# Shaping a helical minibinder against EF-hand calcium binding domain 9

Our starting design is a 76-residue minibinder that lays two helices against its target, the chordate protein EF-hand calcium binding domain 9.

Target sequence: MKLKQGSFLWYLYLDKLYCLLSVRNVKALVEYFHLLDVHRKKTLNDVLFYHFLHHVTDLTRNQITVVFNMLDWNAVGEIGFDQFYMLVCILLAQENHLEEQFIFRHSRPVFELLDLDGELKIGPDNLHMYNFLFNIKKQQLRDLYYNFDITGDRLLNYKEFKLFTIFSMDKYQESQKAEKRRRKRKLYSKRNCHINQ

Starting design: QSIDELFSMLKQVRDKLLLAWERGDDDDEIRALFREFRRILRLLIEEYDEEEEEEEDEEEDEDEDDDDDEDDDEDN

A model of the two together, with the target as the first chain:
Amino acid sequence: MKLKQGSFLWYLYLDKLYCLLSVRNVKALVEYFHLLDVHRKKTLNDVLFYHFLHHVTDLTRNQITVVFNMLDWNAVGEIGFDQFYMLVCILLAQENHLEEQFIFRHSRPVFELLDLDGELKIGPDNLHMYNFLFNIKKQQLRDLYYNFDITGDRLLNYKEFKLFTIFSMDKYQESQKAEKRRRKRKLYSKRNCHINQ
Amino acid sequence: QSIDELFSMLKQVRDKLLLAWERGDDDDEIRALFREFRRILRLLIEEYDEEEEEEEDEEEDEDEDDDDDEDDDEDN
């Protein structure tokens, strides 16, 4: 997924260490949500939500429907501002390649989004369905249940999910340190470091 | 509660989250802070409509005051 350049979200900044918006950016986001809320319900229905995501991202109609259903956990057909804020943070984290930091810092809210049945366990089908938002690497996704499903039931509870987020963040940090060392050794003409985002 | 008070409360909860992460506080404390953060977010959209209506009623006075103050300060 990519944010469309020049869209409102393109100019928001997610803190790289804690993955939170500044209060100034939250104020801007409240104003934007208000403009989207043309029916003055203080919520977005599926039509308004579709037009929003279609305008600011390259997500497909099917992907937008999947996101709407994830956020509309109680199936009331409406998205509130707190759910909208969480989505915006997820999108910004992906655009800025902060997925590991975001899942680590926001592990509880992310787990709760992925726990569609409310059973306090997440299955591999849920992770695969939503991975276009979180960009868990293909190798890590294949190994996730093998390495972190301590109970052996093919489902992750929160404790197992949290351990995965810690491991994923540690691997990311090791990869960044290794890439910085390679960059210091490279000749000028070899600038190809996507890991530094 | 006014919108300014809600943003101040949001900043306080945000600062508590940052401190809790730096201290390594347990997941229950962080979960409670996220619940409060989300509660304030929900209130912000409710209060924004109310605040916007008040601003529309007072926009004439604010615009006049801003124009007068800026012109006087710059010319003097």
């Amino acid at each position: 997924m990519k944010l469309k350049q020049g869209s409102f979200l393109w100019y928001l900044y997610l803190d790289k260490l804690y993955c939170l918006l500044s209060v100034r950016n939250v104020k801007a986001l409240v104003e934007y949500f208000h403009l989207l809320d043309v029916h003055r319900k203080k919520t977005l229905n599926d039509v308004l939500f579709y037009h929003f995501l279609h305008h600011v991202t390259d997500l497909t109609r099917n992907q937008i429907t999947v996101v709407f259903n994830m956020l509309d956990w109680n199936a009331v057909g409406e998205i509130g501002f707190d759910q909208f804020y969480m989505l915006v943070c997820i999108l910004l984290a992906q655009e800025n390649h902060l997925e590991e930091q975001f899942i680590f810092r926001h592990s509880r809210p992310v787990f709760e989004l992925l726990d569609l049945d409310g059973e306090l366990k997440i299955g591999p089908d849920n992770l695969h369905m939503y991975n276009f938002l979180f960009n868990i690497k293909k190798q890590q996704l294949r190994d996730l249940y093998y390495n972190f499903d301590i109970t052996g039931d093919r489902l992750l509870n929160y404790k197992e999910f949290k351990l995965f987020t810690i491991f994923s963040m540690d691997k990311y940090q090791e990869s960044q340190k290794a890439e910085k060392r390679r960059r210091k050794r490279k000749l000028y003409s070899k600038r190809n470091c996507h890991i530094n985002q | 509660q006014s919108i300014d008070e809600l943003f101040s409360m949001l900043k306080q909860v945000r600062d508590k989250l940052l401190l809790a992460w730096e201290r390594g506080d347990d997941d229950d404390e962080i979960r409670a802070l996220f619940r409060e953060f989300r509660r304030i977010l929900r209130l912000l959209i409710e209060e924004y409509d109310e605040e916007e209506e008040e601003e529309e009623d007072e926009e004439e006075d604010e615009d006049e005051d801003d124009d007068d103050d800026e012109d006087d300060d710059e010319d003097n």

The binder's first helix covers the target from Y18 to K27. The second runs past target P109, crosses a patch formed by F81, D82 and Y85, and reaches H34 and K42. All structures and binding changes here are computed, not measured, and reflect how a predictive model rates each interface. Each design modifies the current lead, the best so far.

## The second helix and its neighbors

What happens if we make F37V and R42Y? The pair is predicted to be severely damaging. Valine no longer reaches target Y85, tyrosine gives up arginine's salt bridge to target D82, and the binder shifts. Either loss could be responsible.

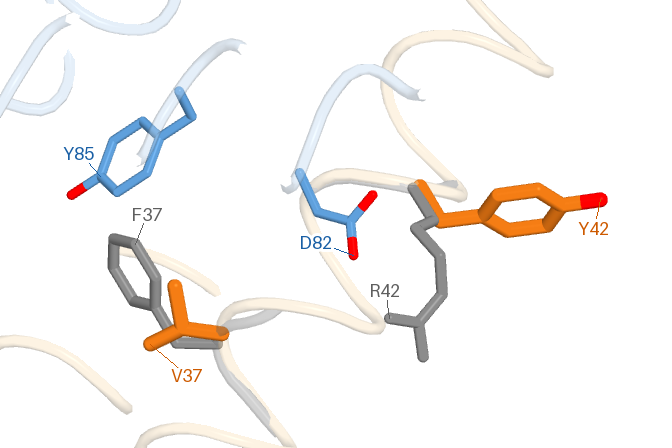
F37V and R42Y are shown beside target D82 and Y85, with old side chains gray, new ones orange and target residues blue. The close-ups each come from a single predicted structure, whose polar contacts are dashed; the text follows the consensus of the predictions, so the two can differ.

How about F37G with R38L? Heavy damage is predicted again. Glycine leaves no side chain to rest on target Y85, and leucine cannot form a salt bridge with target D82. The binder can no longer be placed reliably, so its new contacts are unknown.

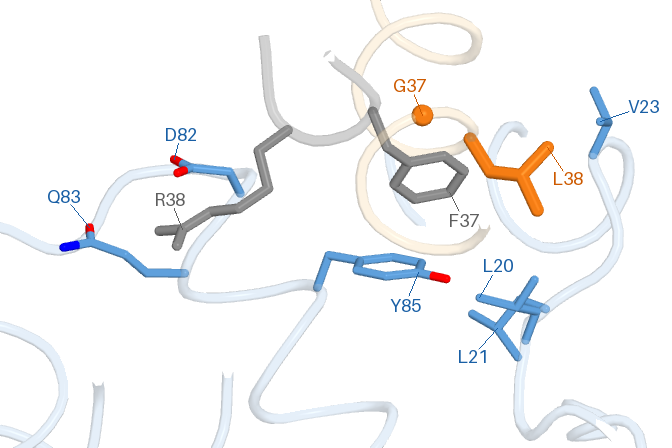
F37G and R38L are laid onto the earlier pose, near target L21, D82 and Y85.

Farther along, what do Y48I and E52Y do? They are predicted to be very damaging. Isoleucine keeps target V30 and H34 but loses E31, while the new tyrosine lies against H34 without glutamate's hydrogen bond. Reduced coverage of this target helix may be the cost.

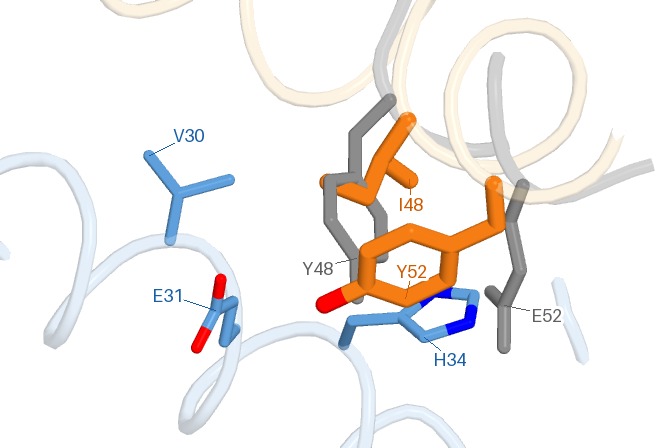
Y48I and E52Y appear with target V30, E31 and H34.

Suppose we combine K11W, on the first helix, with E52Q? This design also suffers large predicted damage. Tryptophan meets target V23 as lysine did, glutamine leaves target H34 and only grazes R40, and binder I45 loses contact with target K42. We cannot separate the two effects.

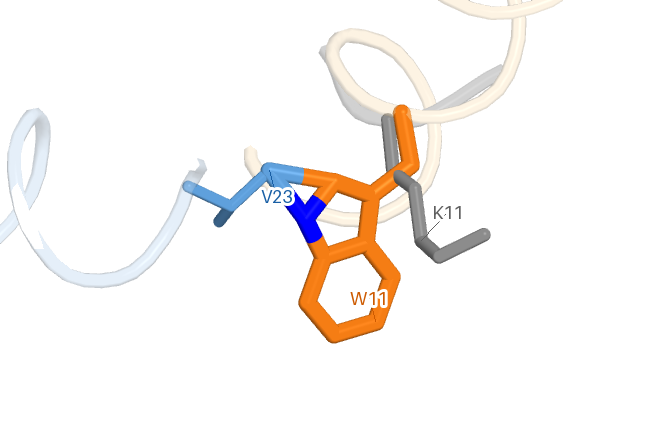
K11W is drawn next to target V23.

What follows from D27Y and R31H, where the second helix begins? They are predicted to be tolerated, with little change, and the current lead stays. Tyrosine only brushes target Y158 and K162. Histidine still touches target R108 and loses the salt bridge to E112, a loss perhaps offset by less repulsion from R108.

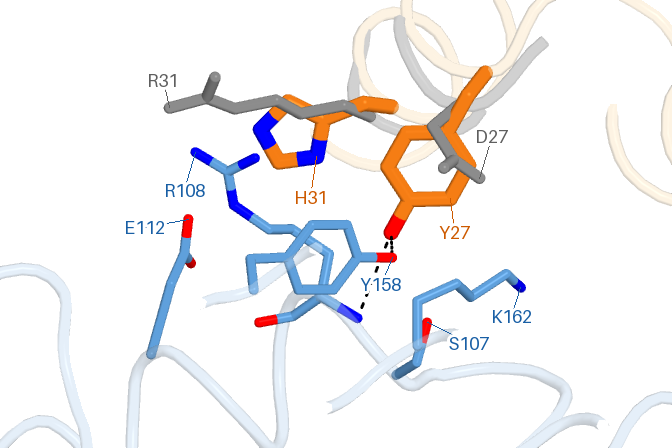
D27Y and R31H are shown among target R108, E112, Y158 and K162.

And if we try L41R with E46Q? The prediction is severely damaging, with no dependable placement of the binder. Its L41 was nestled against target F81, D82 and Y85, a largely aromatic site that probably suits a charged side chain poorly. Glutamine also removes the charge that paired with target K42.

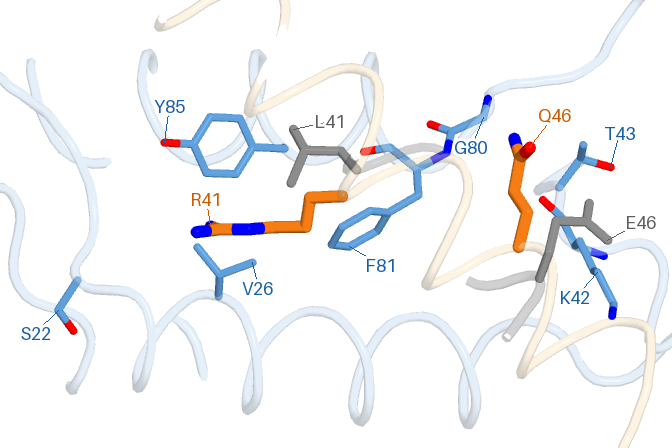
L41R and E46Q are superimposed on the earlier pose, near target K42, F81 and Y85.

## Around target Y18 and H106

How does the binder respond to W21D and D49Q? These replacements are predicted to be highly damaging and leave its position uncertain. Aspartate is unlikely to cover target Y18, L20 and R105 as tryptophan's broad ring did. Binder D49 had offered a hydrogen bond to target H34 and a salt bridge to K42, and glutamine cannot supply the latter.

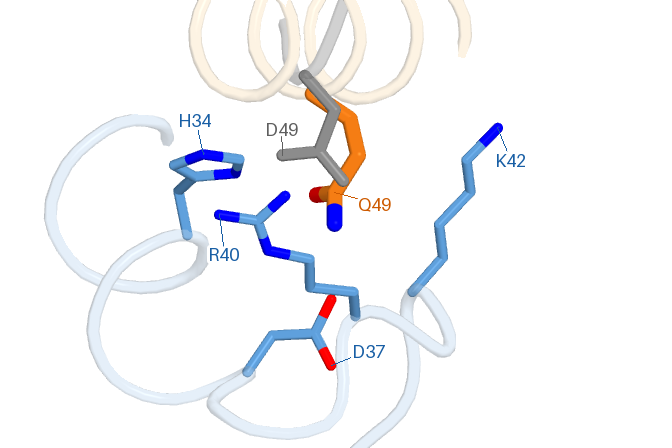
D49Q appears with target H34, D37, R40 and K42.

What would you expect from L18F and D27N? Together they are predicted to be very damaging. Phenylalanine keeps leucine's contact with target Y18, while asparagine only skims Y158 and K162. Binder R14 also comes away from target L20, and binder R31 from target R108, so the harm may be indirect.

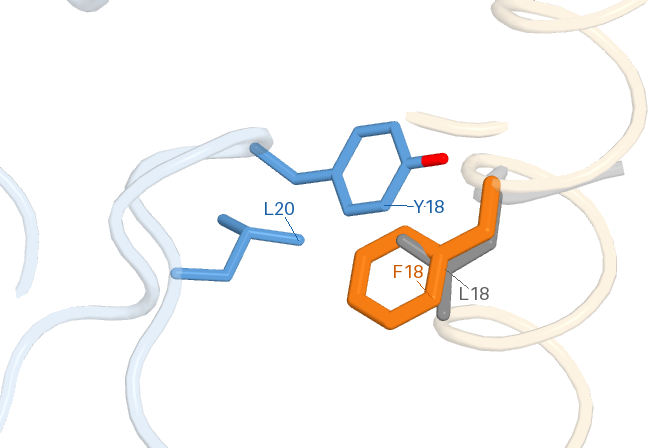
L18F is shown beside target Y18 and L20.

What about F34H together with Y48L? Severe damage is predicted, and no trustworthy arrangement emerges. Binder F34 had rested on target H106 and P109, and binder Y48 on target V30, E31 and H34. A more polar ring and a smaller side chain may weaken both patches at once.

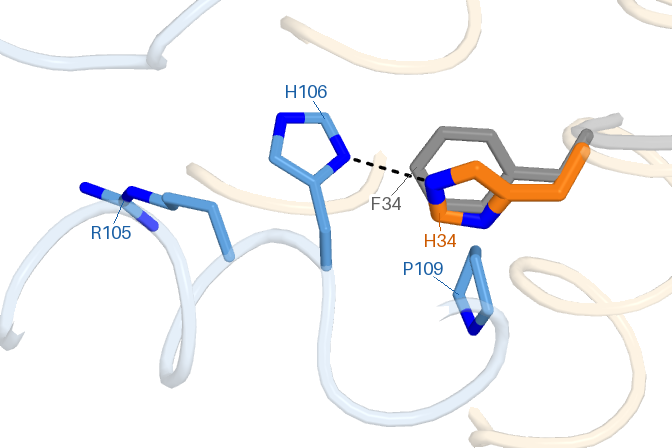
F34H is drawn with target R105, H106 and P109.

Where do E22D and D66R take us? They are predicted to be advantageous, and both enter the current lead. The shorter aspartate keeps glutamate's hydrogen bond and packing with target Y18, while binder position 66 makes no lasting contact before or after. These contacts do not explain the gain.

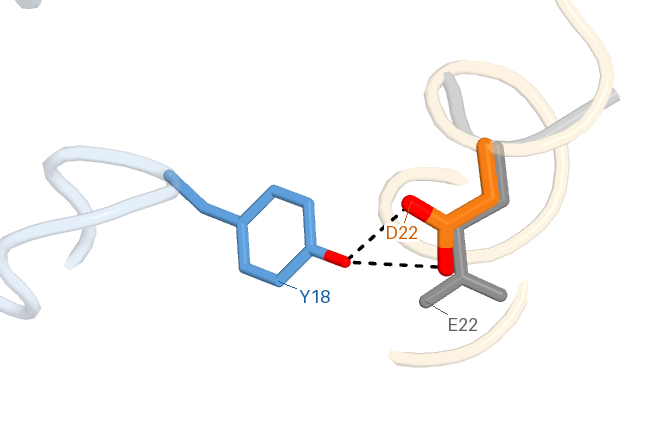
E22D appears beside target Y18.

## Along the target's V23 to H34 helix and beyond

With those carried forward, what do F7L and L44I do? The pair is predicted to be damaging. Leucine holds target V23 and K27 but misses V26, which the larger ring reached. Isoleucine keeps target V30, although neighboring binder I45 loses target H34. Thinner hydrophobic packing is a plausible cause.

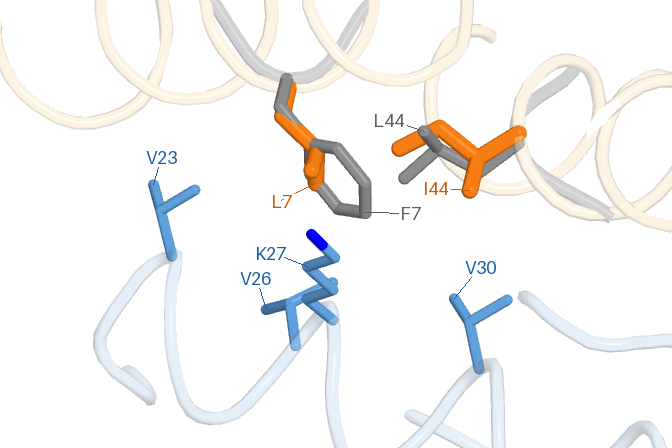
F7L and L44I are shown with target V23, V26, K27 and V30.

What if we reverse a charge with R31E and add E52V? Both together are predicted to be tolerated, with no real gain, so neither is kept. The new glutamate forms a salt bridge with target R108 but sits near E112, apparently trading one repulsion for another. Valine drops the hydrogen bond to target H34, suggesting that this bond is dispensable and casting more suspicion on Y48I and K11W in the earlier designs.

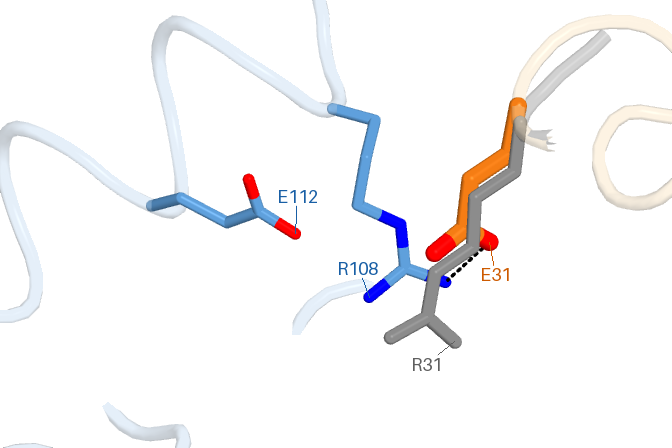
R31E is drawn with target R108 and E112.

## The Y18 to L21 loop and the F81 patch

How do R14Q and L18Y fare? This design is predicted to be advantageous and becomes the current lead. Glutamine keeps the hydrogen bond to the backbone of target L21 while releasing L20, and the binder's new tyrosine lies against the target's Y18. Binder W21 gains target H106, binder F34 moves from H106 to M86, and some packing on target Y158 and K42 disappears. That rearrangement may help, but neither replacement can take sole credit.

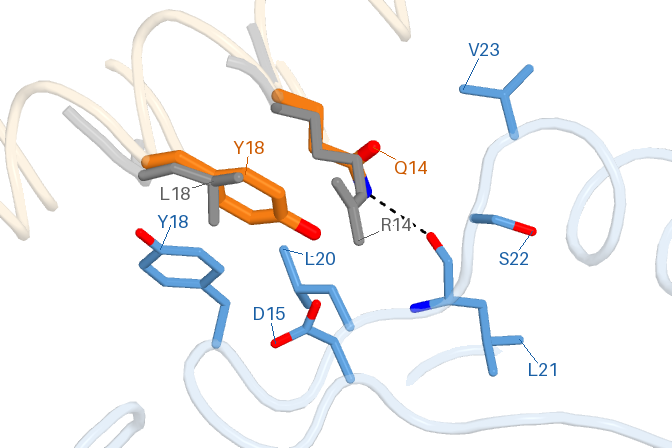
R14Q and L18Y appear with target D15, Y18, L20 and L21.

Building on that, what comes of I45V and Y48W? They are predicted to be tolerated, leaving things about level, and the current lead stands. Valine keeps target F33 and F81 and packs against K42 in place of H34. Tryptophan spans target V30, E31 and H34 just as tyrosine did, which suggests that either large ring serves here.

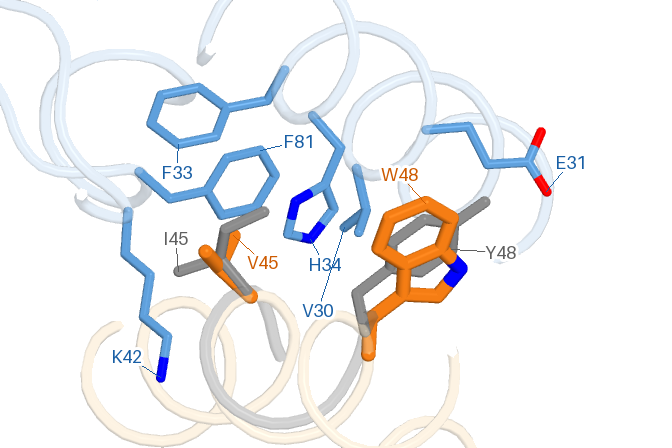
I45V and Y48W are shown among target V30, E31, F33, H34, K42 and F81.

What happens with D22Y and L41F? They are predicted to be strongly damaging. Tyrosine loses the hydrogen bond to target Y18 and scarcely meets it. Phenylalanine keeps leucine's partners, but the binder shifts and its R38 loses the salt bridge to target D82. Extra bulk at either position could be the cause.

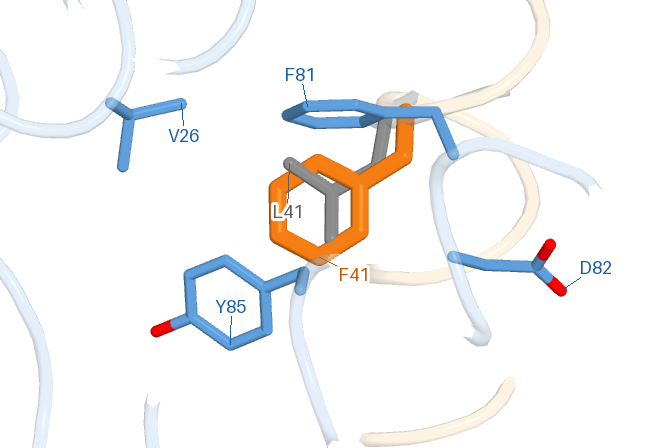
L41F is drawn with target V26, F81, D82 and Y85.

And Q14V with E55A? The predicted effect is very damaging. Valine touches target L20, but its side chain cannot hydrogen bond to the backbone of L21, and the contacts of binder W21 with target H106 and binder F34 with target M86 vanish. Binder position 55 has no stable contact either way, so Q14V is the likelier cause.

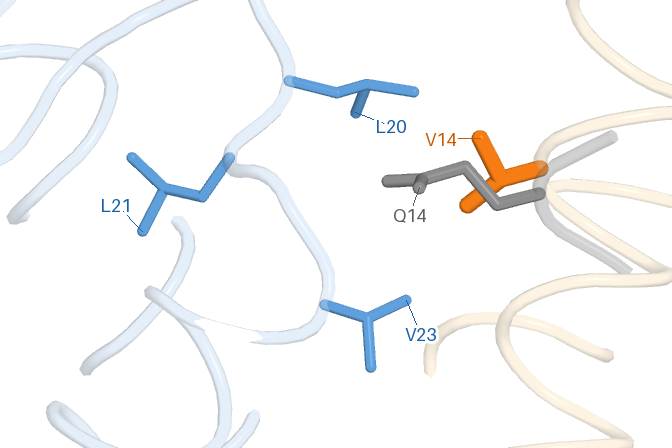
Q14V appears beside target L20, L21 and V23.

## The whole interface

The best design overall carries R14Q, L18Y, E22D and D66R, and its predicted binding is far better than the starting design's.

Final design: QSIDELFSMLKQVQDKLYLAWDRGDDDDEIRALFREFRRILRLLIEEYDEEEEEEEDEEEDEDEDRDDDEDDDEDN

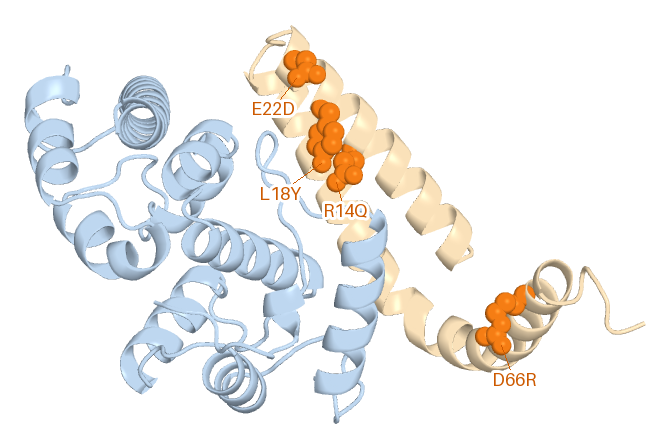
The final complex is shown with the target pale blue, the binder pale orange and side chains that differ from the start as orange spheres.

So what does this target want? Replacements always came in pairs, so the answer is an inference. On the binder's first helix, the predictions favor aromatic rings at 7 and 21, a hydrogen bond donor at 14 for the backbone of target L21, and a short acid at 22 beside target Y18. Tyrosine at binder position 18 is favored together with glutamine at 14, though the phenylalanine design warns that a ring alone is no guarantee.

On the second helix, they favor phenylalanines at 34 and 37, leucine at 41, aliphatic side chains at 44 and 45, and a large aromatic at 48. Around this core, binder arginines at 38 and 42 complement target D82, and an acid at 49 complements target R40 and K42. Binder positions 27, 31 and 52 appear more forgiving. The predictions argue against shrinking the aromatic anchors, putting charge into the hydrophobic core, and giving up the salt bridges to target D82 or the hydrogen bonds to the target's Y18 to L21 loop.